A phenylalanine on the edge of a β-sheet marks this site, offering a binder both its backbone for strand pairing and its ring for packing. It belongs to the target, an SGNH hydrolase-type esterase domain-containing protein from Afipia clevelandensis.

Target sequence: MDQPPNSSASIYSFSPTFNAGVPSETSAGLHARTDAIVALKPKMAFVLTGVNDYPLGLTRQQTVDNILGIVRKFVAAGITVYVEGILPVGPGYPNYGGASVMNAEAAARNAMIKAALKNEPGGLYYEWGSSLVAADYMADQIHLVGSGFVKRFNAASALIVPIR

Starting minibinder, 66 residues: GKKFEIEGMKIVPHPYGYFVYYRLKSEDGYSDIMLFLTFENEEEMNEMTEEKIREMILEAYEAAEQ

In silico complex, binder last:
């Protein structure tokens, strides 16, 4: 019988045993799943997507359009939604032109996402990936270990305002 | 419909609710999702378990896929 979620530390776990090499979903795939997430009726959603868009052939404008579609679904449902900037990959990332190419693409897409959300009703945007260091990445240099997740949670937690 | 699995789940308590991180896997790959869930009262929060949250999430995805 599992402990309640509000128990400290004792249920704090993350399984790192993903199949390495299974492709991560693009922003298009997350867009298609957004209705299911909306149905969970979260108070807030934190959308982190798009690192696989360049590798899988989506244009920068397609990334923006998919993220706008996601945002609009949350906003229409009355859910507060924050878009997180695409994270850099780790310095040893070996594919799709390596870390320098992947990170240049992420930065270019983030600039466009930020600009688009500035004009989008209910669109909220923040970046936190500059806080990541090599030790925060799994061996594949794209997925995070626990210390990286703590940084993500801390950045998101700073955005929560008490409900009056 | 598509089959979905939750391959990881991390629940981080916060004074106003829970951050719930999970990795959703399907035939199309996987997504890392983070939500902030709130509850009407402490009794409802205390009844939530990782297993119940996992079931709730999987049911929503399966229902959306028809």
């Amino acid at each position: 019988m599992d402990q309640p979620p509000n128990s400290s530390a004792s249920i704090y776990s993350f399984s790192p045993t993903f199949n390495a090499g299974v492709p991560s979903e693009t922003s298009a795939g997350l867009h298609a799943r957004t209705d299911a997430i909306v149905a969970l009726k979260p108070k807030m959603a934190f959308v982190l997507t798009g690192v696989n868009d360049y590798p899988l052939g989506l244009t920068r404008q397609q990334t923006v359009d998919n993220i706008l579609g996601i945002v609009r679904k949350f906003v229409a449902a009355g859910i507060t939604v924050y878009v997180e900037g695409i994270l850099p990959v780790g310095p040893g990332y070996p594919n799709y032109g390596g870390a320098s190419v992947m990170n240049a693409e992420a930065a270019a897409r983030n600039a466009m996402i930020k600009a688009a959300l500035k004009n989008e009703p209910g669109g909220l945007y923040y970046e936190w990936g500059s806080s990541l260091v090599a030790a925060d990445y799994m061996a594949d240099q794209i997925h995070l270990v626990g210390s990286g997740f703590v940084k993500r949670f801390n950045a998101a937690s700073a955005l929560i305002v008490p409900i009056r | 419909g598509k089959k979905f699995e939750i391959e990881g789940m991390k629940i981080v308590p916060h004074p106003y609710g829970y951050f719930v991180y999970y990795r959703l896997k399907s035939e199309d790959g996987y997504s890392d999702i983070m939500l902030f869930l709130t509850f009407e009262n402490e009794e409802e929060m205390n009844e939530m378990t990782e297993e119940k949250i996992r079931e709730m999430i999987l049911e929503a995805y399966e229902a959306a896929e028809q």

That phenylalanine is Phe46. The binder's third strand pairs with it, while the binder's sheet covers the target helix bearing Phe149 and Phe153. All structures and effects described here are computed predictions, plausible but untested by experiment. Each variant adds a binder mutation to the current lead, initially the starting design.

## Leucine in place of Tyr30

Tyr30, on the binder's third strand, lies against target Val22, Pro23 and Ser24. It hydrogen-bonds to Ser24 and His143 and pairs backbones with Pro23 and Glu25. With leucine, the variant ranks lower and cannot be placed reliably on the target. Leucine probably cannot replace the broad ring and its hydroxyl.

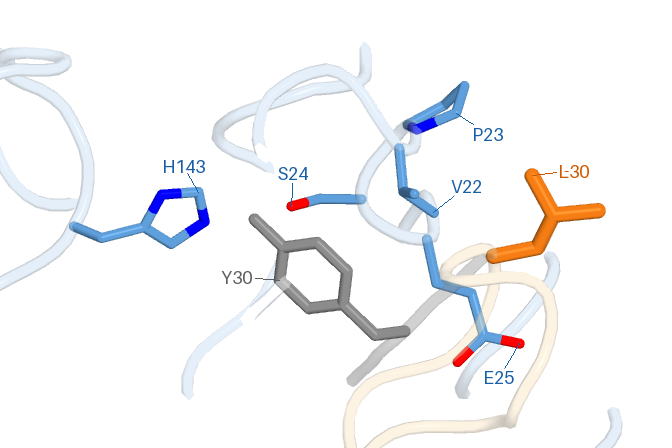
Leucine (orange) in place of Tyr30 (gray), overlaid on the earlier pose, with target Val22 to Glu25 and His143 (blue). Only one of the repeated predictions is pictured each time, with dashes for its possible hydrogen bonds; a bond that most other predictions lack is treated as absent in the text.

## Proline in place of Ile33

Further along that strand, Ile33 touches target Ile37. The proline variant is a poorer predicted binder, with an uncertain pose. Proline lacks an amide hydrogen and restricts the backbone, so it may distort the strand as well as sacrifice isoleucine's packing.

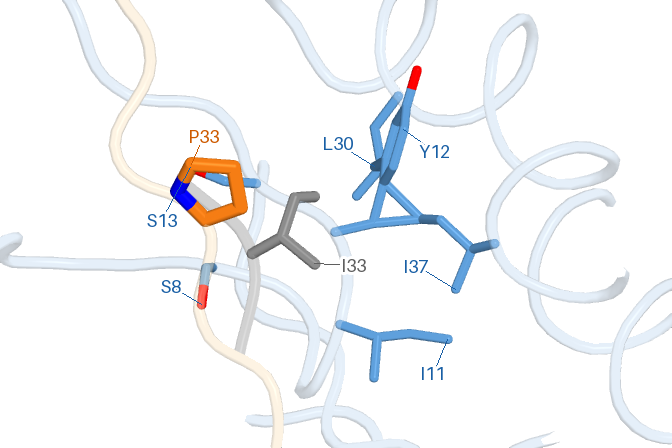
Proline in place of Ile33, with target residues including Ile11, Leu30 and Ile37.

## Isoleucine in place of Glu7

Glu7, on the binder's first strand, only grazes target Phe18. Predicted binding is reduced with isoleucine, and no dependable pose emerges. So slight a contact does not explain the loss.

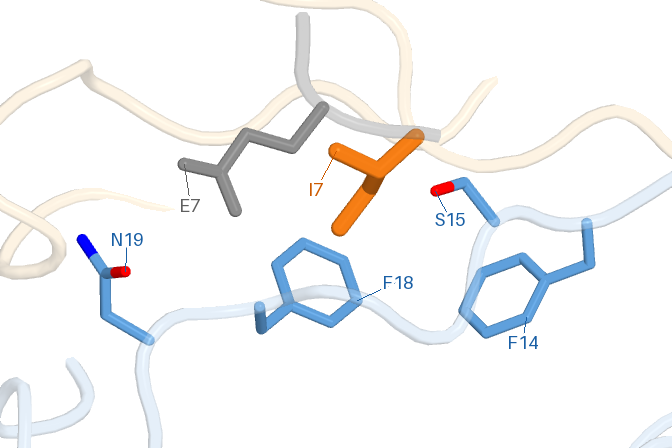
Isoleucine in place of Glu7, overlaid on the earlier pose, with target Phe14, Ser15, Phe18 and Asn19.

## Glutamate in place of Gly8

The neighbouring Gly8 has no consistent contact with the target. The glutamate variant ranks higher and becomes the current lead. Glu8 merely brushes target Phe14, but binder Lys10 now meets target Phe149, while binder Tyr30 and Tyr61 lose their packing against target Ser24 and Ile37, respectively. The benefit may be indirect, since replacing a flexible glycine can steady a strand.

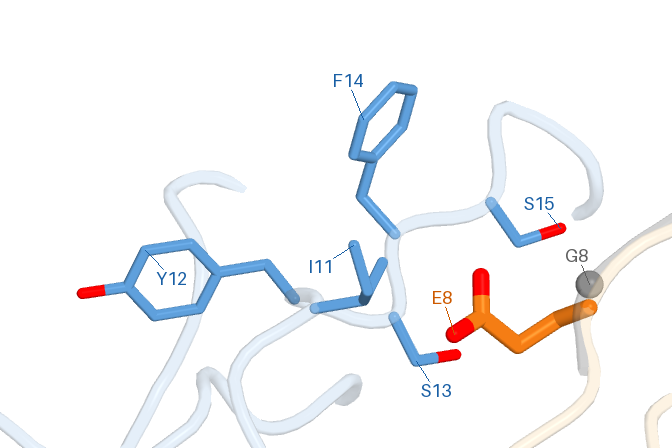
Glutamate in place of Gly8, with target Ile11 to Ser15.

## Leucine in place of Phe19

From the binder's second strand, Phe19 reaches target Phe46, Phe153, Ala156, Ser157 and Ile160. Predicted affinity is far higher with leucine, which joins Glu8 in the current lead.

Leu19 keeps target Phe46, Phe153 and Ile160. New packing appears between binder His14 and target Ser157, binder Ile33 and target Phe74, and binder Met34 and target Ala156. A smaller hydrophobic side chain seems to let its neighbours settle closer, so a residue can touch less while the interface gains.

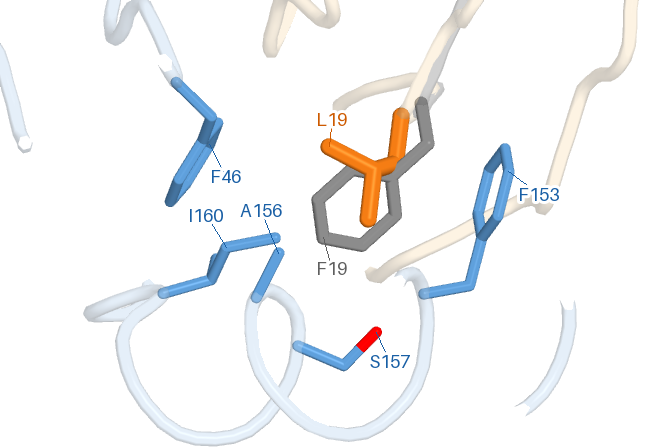
Leucine in place of Phe19, with target Phe46, Phe153, Ala156, Ser157 and Ile160.

## Tyrosine in place of Phe36

Binder Phe36 pairs backbones with target Lys43 and Met44, and rests against both and Ile160. Tyrosine leaves predicted binding essentially unchanged and is not kept. The local contacts persist, suggesting room for the hydroxyl but little use for it. Hydrogen bonds gained from the backbones of binder Tyr30 and Phe39, to target Glu25 and Arg164 respectively, bring no clear advantage.

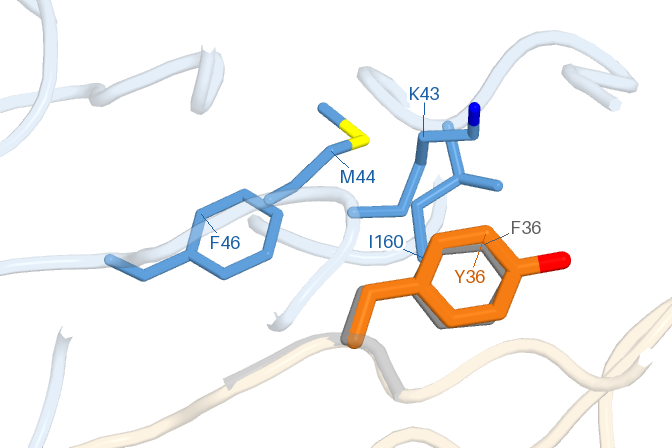
Tyrosine in place of Phe36, with target Lys43, Met44, Phe46 and Ile160.

## Threonine in place of Ile33

In the current lead, Ile33 contacts target Phe74 as well as Ile37. The threonine variant ranks far worse and has no reliable pose. Threonine is also β-branched and suits strands, so the likely trouble is a smaller, polar side chain facing a hydrophobic patch.

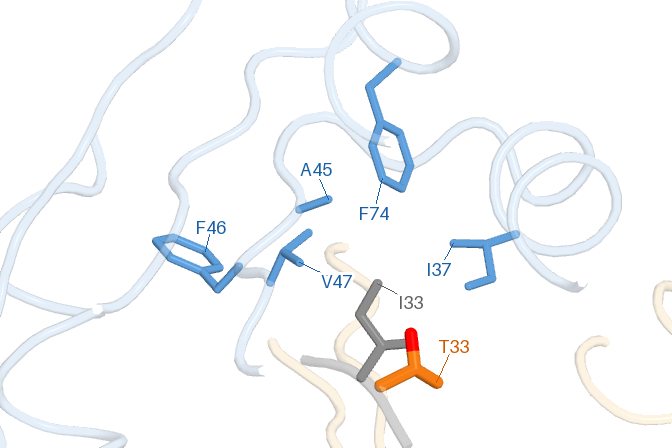
Threonine in place of Ile33, overlaid on the earlier pose, with target Ile37, Ala45 to Val47 and Phe74.

## Arginine in place of Tyr21

Tyr21, on the binder's second strand, leans on target Phe149 and Phe153. Arginine makes a much poorer predicted binder. It reaches the same rings, but the binder shifts and its Ile33 parts from target Phe74. A flexible, charged side chain probably fits this aromatic surface less well than a rigid ring.

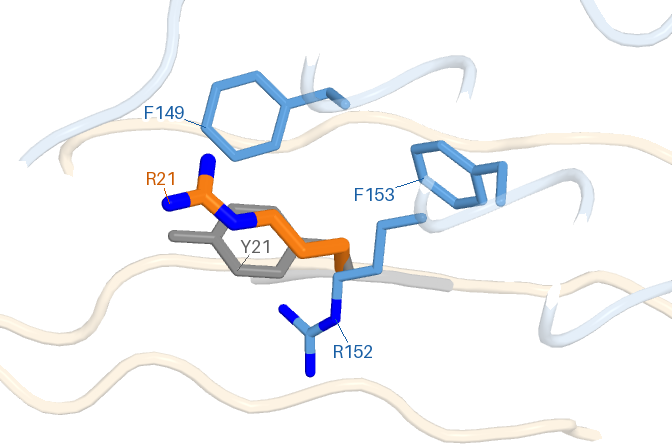
Arginine in place of Tyr21, with target Phe149, Arg152 and Phe153.

## Leucine in place of Met9

Binder Met9 makes only glancing contact with target Ser13. The leucine variant ranks about the same, so methionine stays. Leucine's contact is equally faint, as fits a peripheral position. Elsewhere, binder Tyr30 gains target Phe18, and binder Tyr16 loses target Ile163.

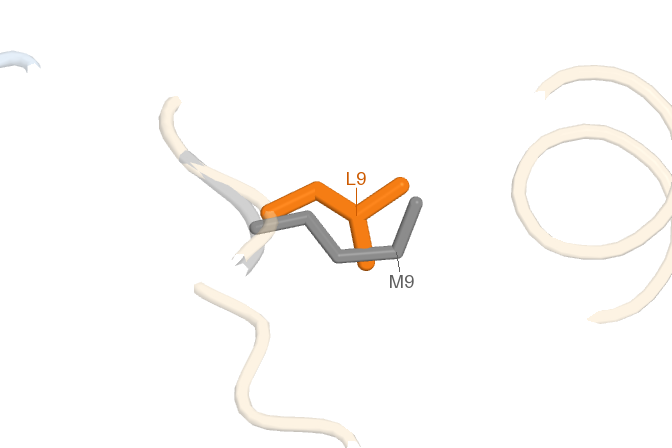
Leucine in place of Met9, with no target residue near enough to draw.

## Phenylalanine in place of Tyr22

Binder Tyr22 just skims target Ile37 and Leu40. With phenylalanine, predicted affinity is far lower. The new ring makes no lasting target contact, and binder Ile33 loses target Phe74, although binder Glu8 gains target Pro16. The missing hydroxyl may help hold the binder's shape, but the contacts do not establish this.

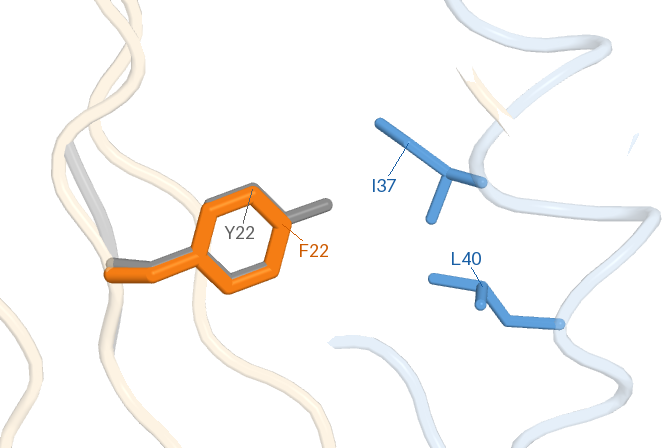
Phenylalanine in place of Tyr22, with target Ile37 and Leu40.

## Glutamate in place of Met34

Binder Met34 pairs backbones with target Phe46 and nestles among Phe46, Arg152, Phe153 and Ala156. The glutamate variant ranks far lower, and its placement is uncertain. Burying a carboxylate in this largely nonpolar pocket probably costs more than the nearby arginine could repay.

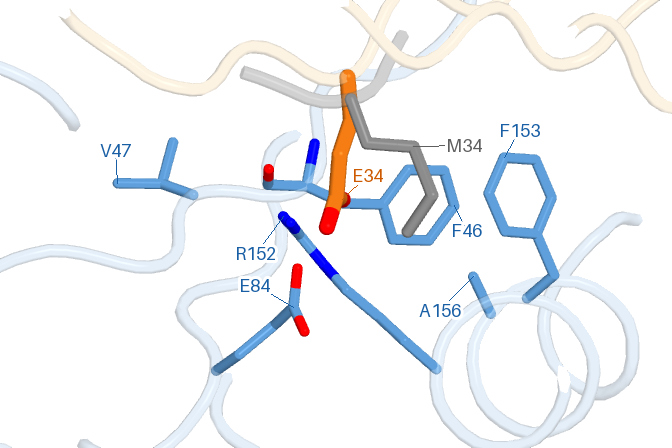
Glutamate in place of Met34, overlaid on the earlier pose, with target residues including Phe46, Glu84, Arg152 and Phe153.

## Lysine in place of Tyr22

The current lead still has Tyr22, at the fringe of target Ile37 and Leu40. Predicted binding is greatly reduced with lysine, and no trustworthy pose is found. Together with the phenylalanine result, this suggests a structural role for the whole phenol group that its sparse target contacts do not reveal.

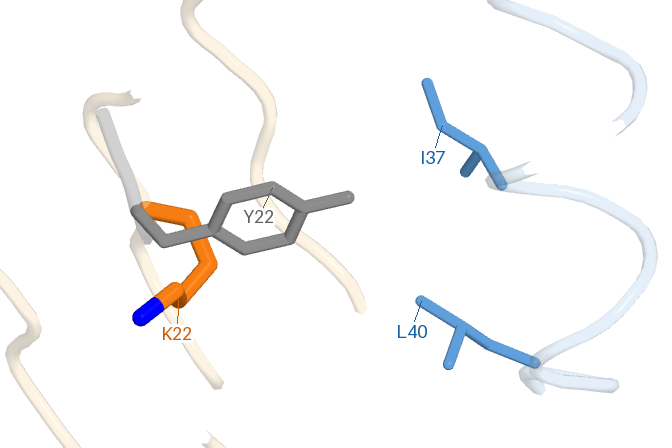
Lysine in place of Tyr22, with target Ile37 and Leu40.

## Proline in place of Phe36

Binder Phe36 supplies strand pairing with target Lys43 and Met44, and its packing extends to Ile160. Proline gives a far poorer predicted binder with no settled pose. Unlike tyrosine, it removes both the aromatic ring and the backbone amide hydrogen, which probably disrupts packing and pairing together.

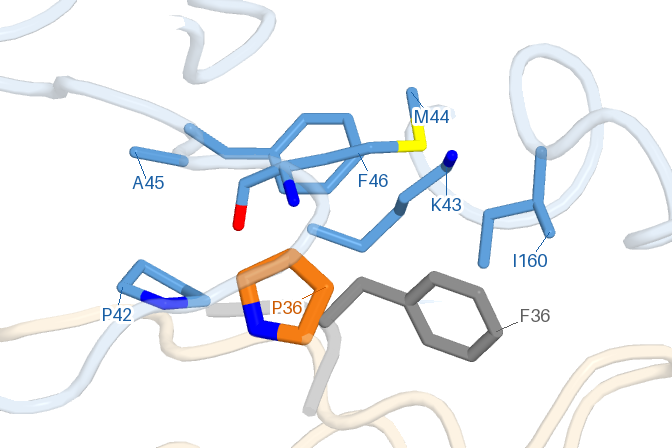
Proline in place of Phe36, overlaid on the earlier pose, with target Pro42 to Phe46 and Ile160.

## Leucine in place of Met34

Binder Met34 occupies the pocket formed by target Phe46, Arg152, Phe153 and Ala156. The leucine variant ranks worse. It keeps the backbone pairing and most of the packing but misses target Ala156. Binder Ile33 also loses target Phe74, while binder Arg23 gains target Phe18. Leucine costs less than glutamate, so the pocket appears to favor nonpolar character along with methionine's unbranched reach.

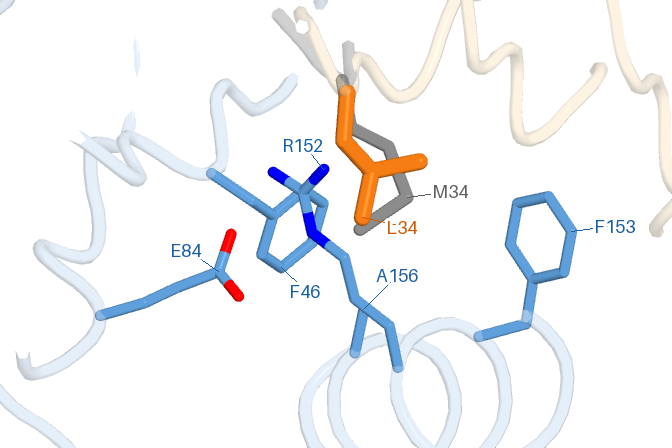
Leucine in place of Met34, with target Phe46, Glu84, Arg152, Phe153 and Ala156.

## Glutamate in place of Lys10

On the binder's first strand, Lys10 lies across target Ser13, Phe14, Phe149 and Phe153. Predicted binding is improved with glutamate, and this variant becomes the current lead.

Glu10 hydrogen-bonds to target Ser10 and the backbone of Ile11, and contacts Ile11, Phe14 and Phe153. Binder Glu8 now touches target Pro16 and hydrogen-bonds to the side chain and backbone of Thr17. A carboxylate accepts hydrogen bonds where lysine's ammonium group cannot, which likely helps secure the target's N-terminal segment.

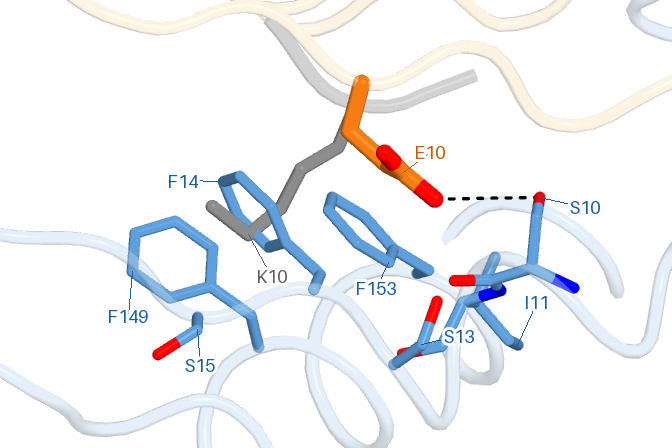
Glutamate in place of Lys10, with target residues including Ser10, Ile11, Phe14 and Phe153.

## Tyrosine in place of Glu10

Binder Glu10 bonds to target Ser10 and Ile11, beside Phe14 and Phe153. With tyrosine the variant ranks lower, so glutamate stays. Tyr10 hydrogen-bonds to the backbone of target Ser13 and touches the same residues as lysine did. Binder Glu8 loses its bond to the side chain of target Thr17, and binder Tyr21 and Lys25 lose target Phe14 and Val22, respectively. Despite the aromatic surroundings, glutamate's polar network seems worth more than another ring.

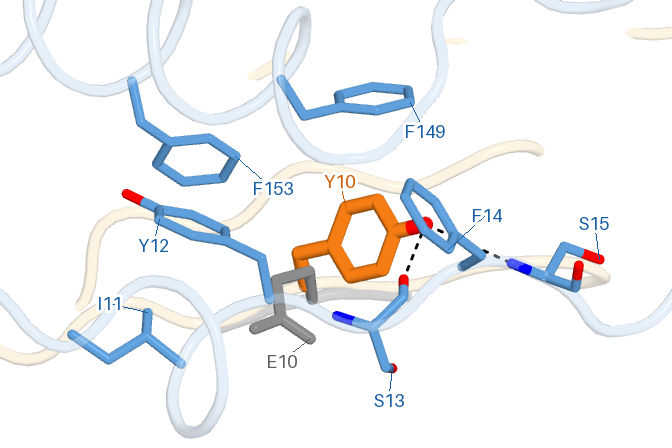
Tyrosine in place of Glu10, with target Ile11 to Ser15, Phe149 and Phe153.

## What the predictions favor

The best design overall carries glutamate in place of Gly8, glutamate in place of Lys10 and leucine in place of Phe19. It ranks far higher than the start, and its interface is predicted with confidence.

Final sequence: GKKFEIEEMEIVPHPYGYLVYYRLKSEDGYSDIMLFLTFENEEEMNEMTEEKIREMILEAYEAAEQ

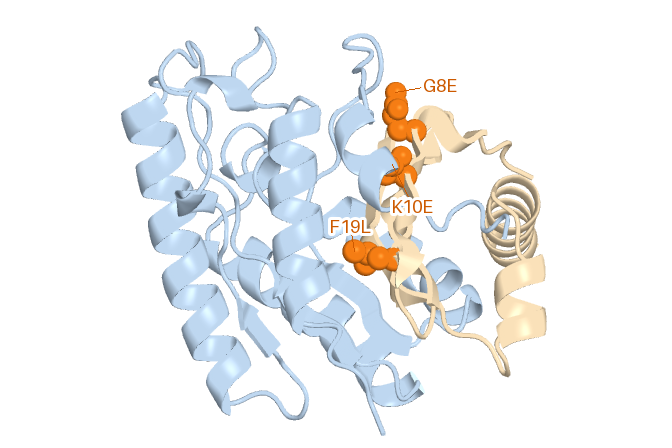
The final complex, with the target pale blue, the binder pale orange and the mutated side chains as orange spheres.

The predictions favor a binder that extends the target's sheet, with the backbones of binder Met34 and Phe36 pairing with target Phe46, Lys43 and Met44. Around this seam they favor well-fitted hydrophobic side chains: isoleucine at binder position 33 against target Ile37 and Phe74, methionine at 34 reaching target Ala156, phenylalanine or tyrosine at 36, and leucine rather than phenylalanine at 19.

Further out, tyrosine is preferred at binder position 21 against the target's aromatic patch, at 30 beside the target loop around Val22, and at 22 despite little direct contact. Glutamates at 8 and 10 suit the target's N-terminal segment, while 9 accepts methionine or leucine. The changes to avoid are proline in the pairing strand, polar or charged replacements at 21, 33 and 34, and even the conservative-looking phenylalanine at 22 or leucine at 34.